Q: The target is an Hpt domain-containing protein from Acetobacteraceae, possibly just one domain of it: MSAIDPEIAGQLATDLPRDVFRTIVQTFEVDLARLVSEMIAAVKANDLEEYRRGAHGLAGAAGAIGARDLERAARRAMDPKDQTPPVTMIRDIGSLAQAALTELSALAREG

The starting binder is a nanobody: EVQLVESGGGLVQPGGSLRLSCAASGRTAFRFAMGWYRQAPGKGRELVAGIDSTGGSIGYADSVKGRFTISRDNAKNTLYLQMNSLRPEDTAVYYCAFNLGGFSSFRVENYYYWGQGTLVTVSS

A model of the two together, with the target as the first chain:
Amino acid sequence: MSAIDPEIAGQLATDLPRDVFRTIVQTFEVDLARLVSEMIAAVKANDLEEYRRGAHGLAGAAGAIGARDLERAARRAMDPKDQTPPVTMIRDIGSLAQAALTELSALAREG
Amino acid sequence: EVQLVESGGGLVQPGGSLRLSCAASGRTAFRFAMGWYRQAPGKGRELVAGIDSTGGSIGYADSVKGRFTISRDNAKNTLYLQMNSLRPEDTAVYYCAFNLGGFSSFRVENYYYWGQGTLVTVSS
């Protein structure tokens, strides 16, 4: 099971200039780290609105690049009815984000 | 290859209205959040308005809230900016761009694949 939907990855690689695709992958890596850090800080500050705002950002980014498992985890984190503890969600998101980055980086190098 | 083409700019008097359009050459850009940015002479690009890939989350710069409306038609691969109550300080080249969707910041460094822009001049 791939972390990145191969149909979406193929469309992005075909439709975007190679340097744009590489830039998107690099930006995804940087923004993912930032958003996860912001979500961690929000949990420490007991600011659930900011935590869920970060999760909304992750869901959009993950959906755009075809990281479907990461997108689903992020959408759970943004849902106030989901009872999963934020620290558990952040750990799950981190694992899924690493899998997605590994596949995206490989796709960017192949081009 | 994705292309973004802005149109609808022109010369308008203060208080007037314009509607900008941004057409994409396919749906790939419209998988992403999109936005309008503007650049006045001698200044950097600044965010005007952003909209996520579904239209569910919208943000505006404080300077344009209540006057500008962003919208998107994903079936036509077209982004719009309705600009009302235009002021001389709105004079700028307006660009559309796409971004990894859902980011809480619609910052310029997060947007990729800028169009050529369309000039809006607000003057008597």

How does it sit?

A: Structures and binding changes here all come from prediction, not measurement. Numbering is sequential along each chain. In CDR1, T28 hydrogen-bonds to target D15 and touches L16, R31 meets I8 and hydrogen-bonds to the backbone of G63 and A64, and F32 lies against L12, I24 and A64. In CDR3, F98 contacts target L16, L100 meets I24, F103 covers D31, L35 and A61, and Y112 touches T23. The binder's N-terminus rests by target D15 to P17.

Q: The first step combines binder mutations T28D, R31I, L100I and S105R. What happens?

A: They are expected to hurt badly. The model cannot place the variant reliably. Aspartate at 28 could repel target D15, and isoleucine at 31 lacks arginine's hydrogen-bonding group, but no single cause is isolated.

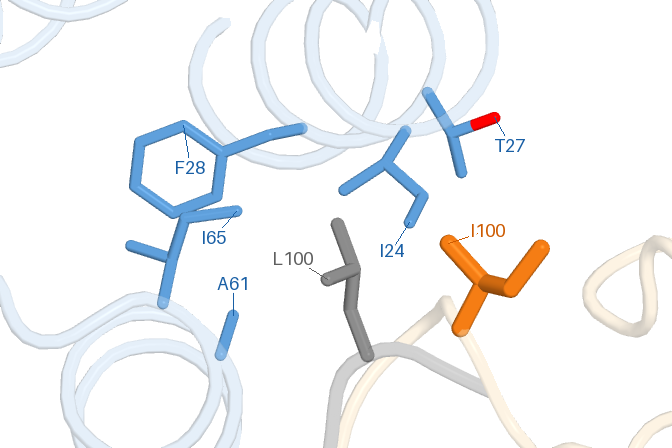
L100I near target I24, T27 and A61, with the old side chain gray, the new one orange and target residues blue. These views use one predicted model apiece and draw its polar contacts as dashes; the text counts only contacts that most of the models share.

Q: And T28I alone?

A: It is predicted to be harmful, so the baseline stays. Isoleucine has no hydroxyl to hydrogen-bond with target D15, which may matter, though the binding mode is too uncertain to show new contacts.

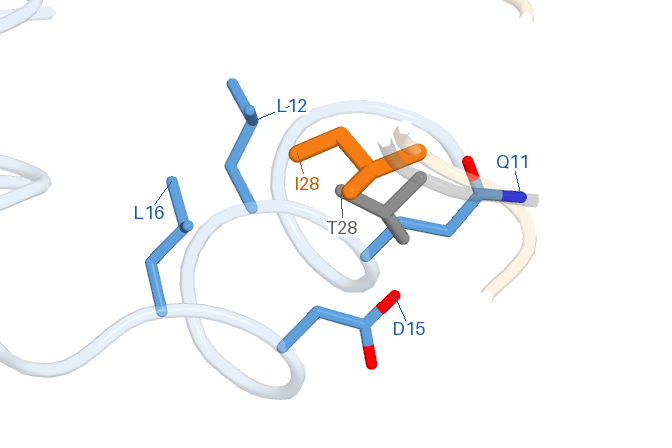
T28I beside target Q11, L12, D15 and L16.

Q: What about F98Y, G102R, F103I and R107G in CDR3?

A: The variant is less likely to bind, by the model, and finds no dependable position. Both phenylalanines touched the target, unlike 102 and 107. Losing the ring against target L35 and A61 is one possible cost.

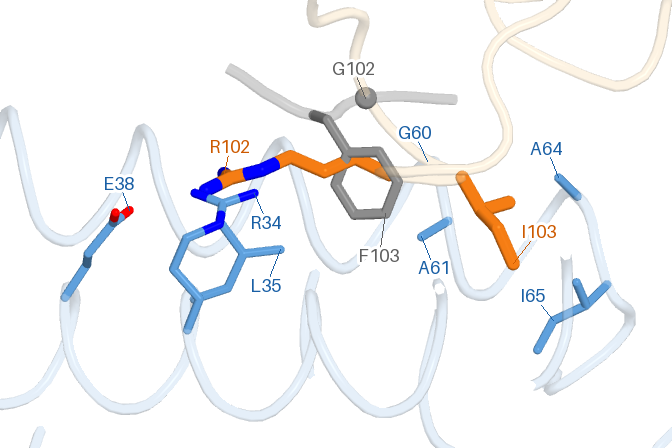
F103I and G102R overlaid on the earlier pose, near target R34, L35 and A61.

Q: How do R31G, F32L, S57D and F103W fare?

A: They are expected to hurt, and the placement is unresolved. Glycine removes the arginine that reached target I8, while both aromatic contacts change size. S57, in CDR2, had no regular contact.

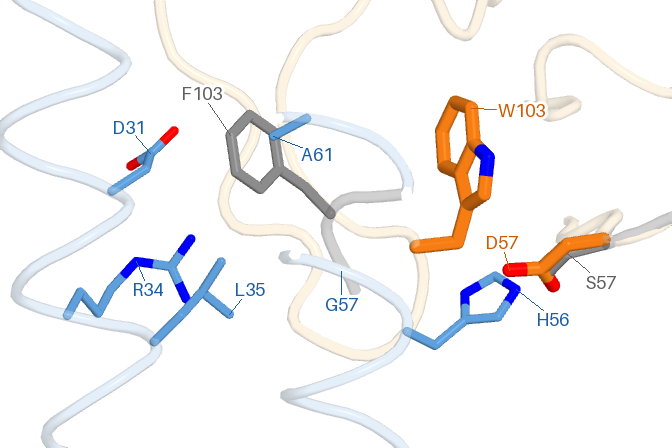
F103W and S57D overlaid on the earlier pose, near target D31, L35 and H56.

Q: What does R31W do by itself?

A: It is predicted to be very harmful, leaving no trustworthy complex. A rigid indole probably cannot imitate arginine, whose flexible chain lies along target I8 and whose polar tip can reach the backbone at G63 and A64.

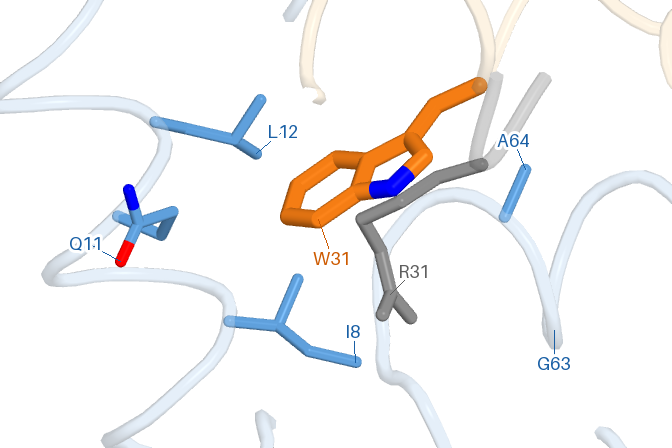
R31W near target I8, G63 and A64.

Q: And L100P, in CDR3?

A: This is expected to help, and it becomes the baseline. Proline keeps leucine's contact with target I24, although binder R31 loses its hydrogen bonds to G63 and A64. The contacts don't explain the gain; a more compact residue may suit the loop.

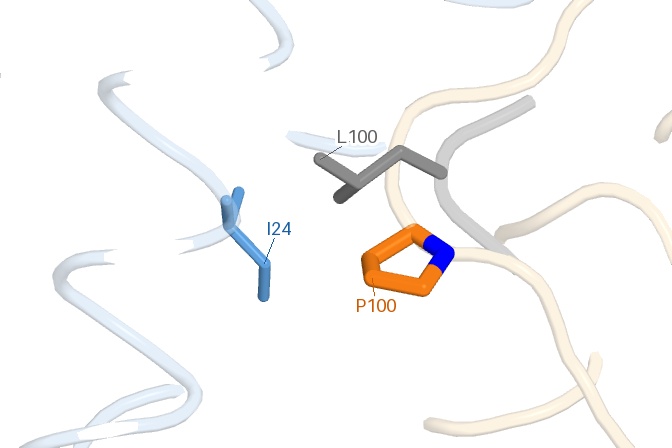
L100P by target I24, with the old binder overlaid on the new pose.

Q: What comes of T28F, R31H, F32V and T54Q?

A: The variant is far less likely to bind, by the model, and has no clear placement. Three CDR1 contact residues change together, with valine offering much less surface to target L12, I24 and A64. T54 only grazed target H56 and R75.

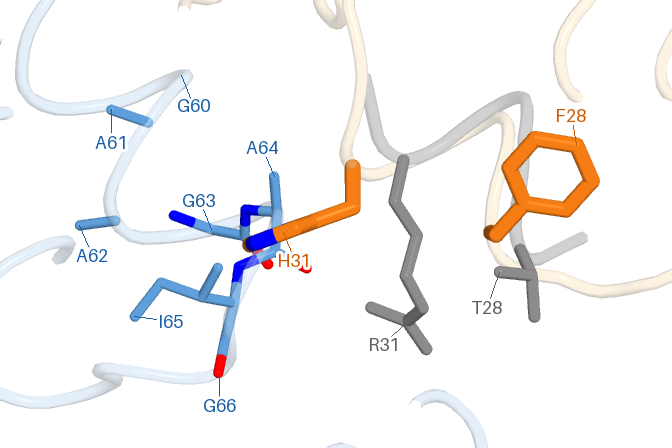
R31H and T28F overlaid on the earlier pose, near target G63, A64 and I65.

Q: How does T28I do with P100 present?

A: It is predicted to be harmful. The binder repositions, and I28 trades the hydrogen bond to target D15 for contact with Q11 and L12, still touching L16. Binder R31 regains its bonds to the target backbone, but F103 leaves target A61. The exchange apparently doesn't pay here.

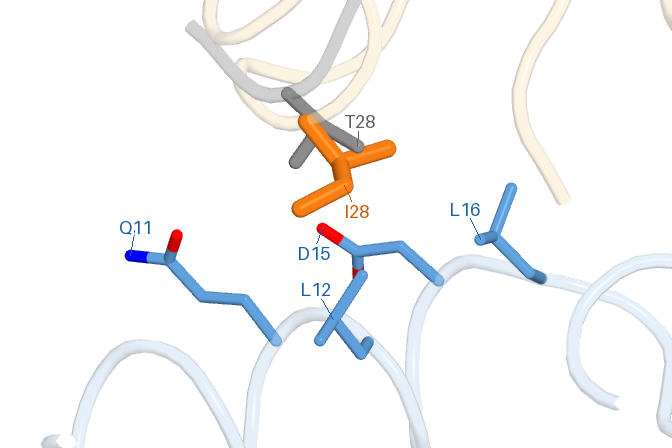
T28I among target Q11, L12, D15 and L16.

Q: What about T28I, R31V, P100V and F103T?

A: These are expected to hurt severely, and no convincing complex forms. Short, branched residues at 31 and 103 may fall short of target I8 and D31, but the blame cannot be divided.

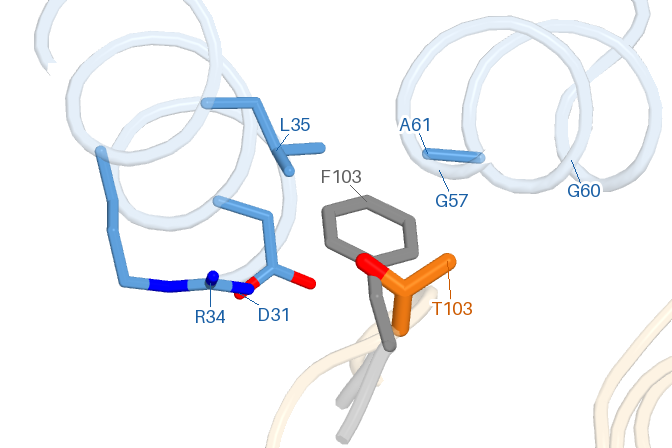
F103T near target D31, L35 and A61.

Q: And T28I, A29I, G102A and S104F?

A: This variant is much more likely to bind, by the model, and all four mutations enter the baseline. In an adjusted pose, I28 lies against target Q11, L12 and L16. Previously uninvolved, position 29 now brushes L16 and position 102 brushes D31 and A61; 104 stays clear. Binder R31 recovers its bonds to the target backbone, F98 gains target V20, and binder R107 no longer crowds the like-charged target R34. Since T28I alone was unfavorable, its companions seem to matter, though which ones is unknown.

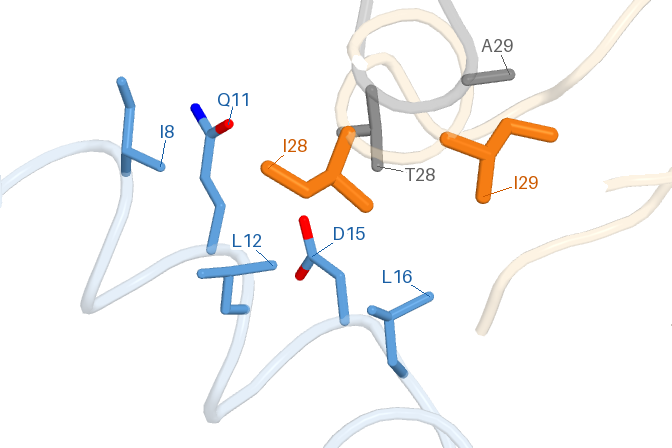
T28I and A29I near target Q11, L12, D15 and L16.

Q: What is the effect of F98R?

A: It is predicted to be strongly harmful. Phenylalanine sat against target V20 and I24, whereas arginine only skims L16 and V20. This hydrophobic patch probably offers a charged group little to make up for the lost ring.

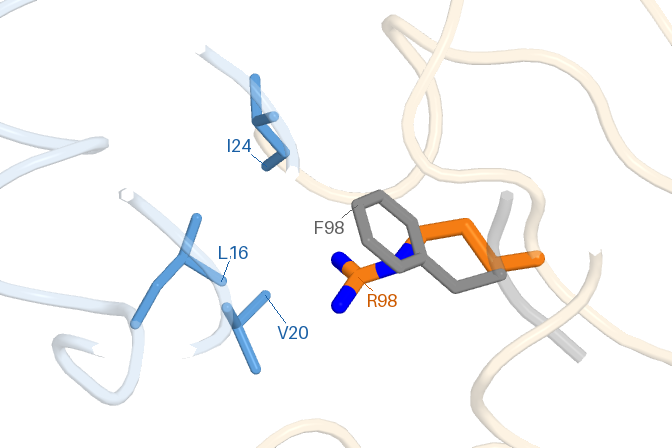
F98R near target L16, V20 and I24.

Q: How about F32I, S53T, A102R and Y112E?

A: They are expected to hurt greatly, with the binder's position left uncertain. The rings against target L12, I24, A64 and T23 disappear, and arginine may be too large beside target A61. S53 had no consistent contact.

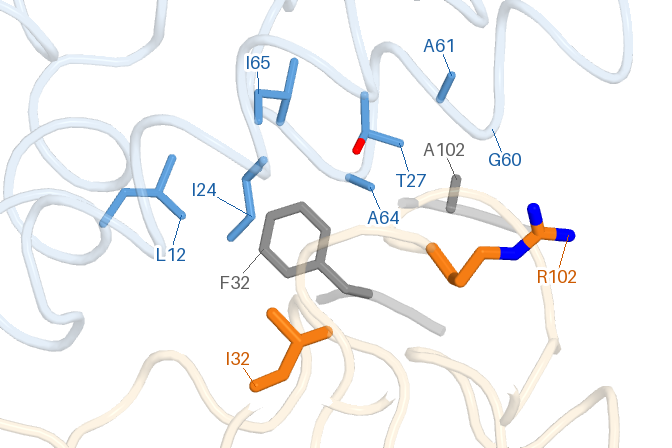
F32I and A102R near target L12, I24, A61 and A64.

Q: What does P100L do?

A: It makes the design less likely to bind, by the model. Leucine keeps target I24 and adds T23, but binder Y112 loses T23. As in the earlier comparison, proline is preferred, perhaps because leucine's bulk disturbs its neighbors.

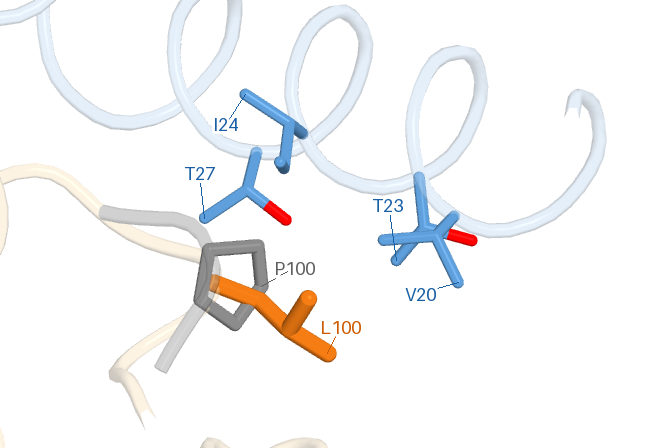
P100L near target V20, T23 and I24.

Q: And T54S, I58T, P100A and N110D?

A: The set is predicted to be helpful and is carried forward. Only position 100 touches the target: alanine keeps I24 and adds T23. Binder F98 loses target I24, and Y112 no longer presses against T23, though in this baseline it hydrogen-bonds there and touches V20. A small residue at 100 seems to fit, but the other mutations could contribute indirectly.

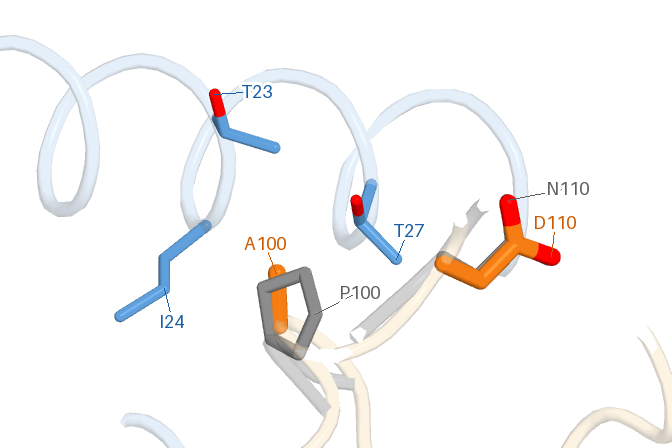
P100A and N110D, with target T23, I24 and T27.

Q: What follows from I28L, R31V, G101V and Y112E?

A: The variant is much less likely to bind, by the model, which cannot settle its orientation. Valine at 31 cannot make arginine's side-chain hydrogen bonds, and glutamate brings charge toward target V20. Position 28 changes shape, and 101 grows where glycine grazed target T27 and D31.

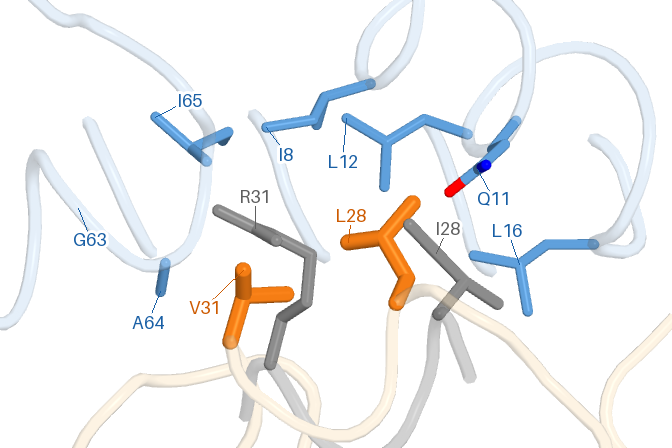
I28L and R31V overlaid on the earlier pose, near target I8, L12, L16 and A64.

Q: What about R31V, F32I, A102G and Y112E?

A: These are expected to hurt heavily, again without a reliable complex. Besides the changes at 31 and 112, the ring against target L12, I24 and A64 goes, as does the methyl against A61. Any of these losses could contribute.

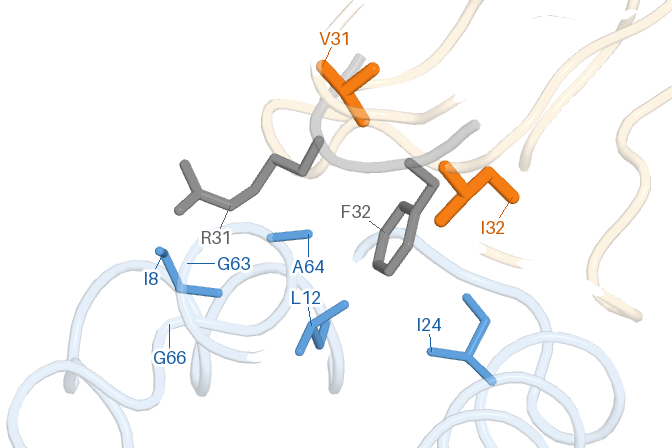
R31V and F32I near target I8, L12, I24 and A64.

Q: And I29Q, R31S, F32V and Y112F?

A: They are predicted to be very harmful. The binder moves, and position 29 leaves target L16. S31 touches L12 and bonds to the A64 backbone but loses I8 and G63. V32 keeps only I24, and F112 touches V20 and T23 without the hydrogen bond. Binder R27 gains target Q11, but I28 loses it, while F98 loses V20 and A102 loses A61. The smaller side chains seem to leave the interface underfilled.

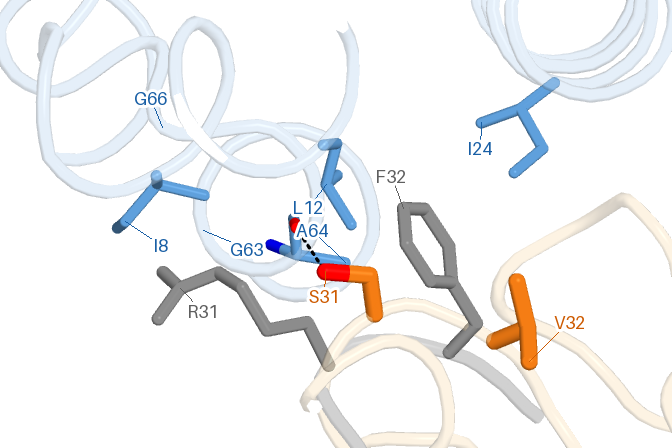
R31S and F32V near target I8, L12, I24 and A64.

Q: Which design is best overall?

A: The baseline that carries T28I, A29I, T54S, I58T, L100A, G102A, S104F and N110D relative to the start. It is far more likely to bind, by the model, and its predicted interface is confident: EVQLVESGGGLVQPGGSLRLSCAASGRIIFRFAMGWYRQAPGKGRELVAGIDSSGGSTGYADSVKGRFTISRDNAKNTLYLQMNSLRPEDTAVYYCAFNAGAFFSFRVEDYYYWGQGTLVTVSS

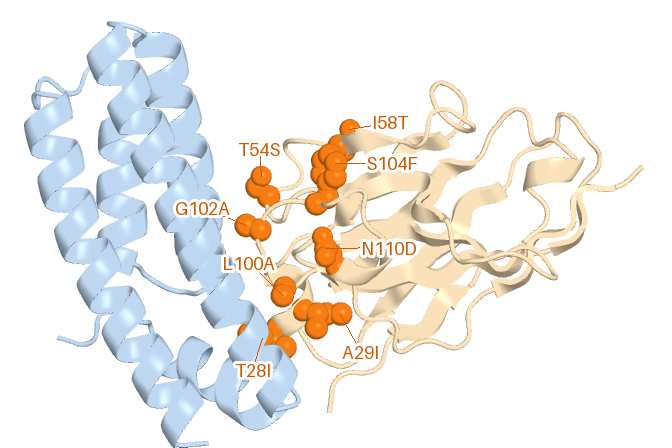
The final complex, with the target pale blue, the binder pale orange and side chains that differ from the start as orange spheres.

Q: What does this target want from a binder?

A: The predictions favor hydrophobic coverage of its helices, with polar groups at particular spots. In CDR1, that means R31 along target I8, bonding to the G63 and A64 backbone, and F32 against L12, I24 and A64. I28 suits target Q11, L12 and L16, but only came out ahead alongside other mutations.

In CDR3, they favor F98 on target V20, compact proline or alanine at 100 by I24, A102 by A61, F103 across D31, L35, G57 and A61, and Y112 touching V20 and bonding to T23. Framework W114 adds contact with target L16, P17 and V20.

Single mutations argue against tryptophan at 31, arginine at 98 and leucine at 100. Replacing F32, F103 or Y112 also looks unfavorable, though that evidence comes only from combined mutations.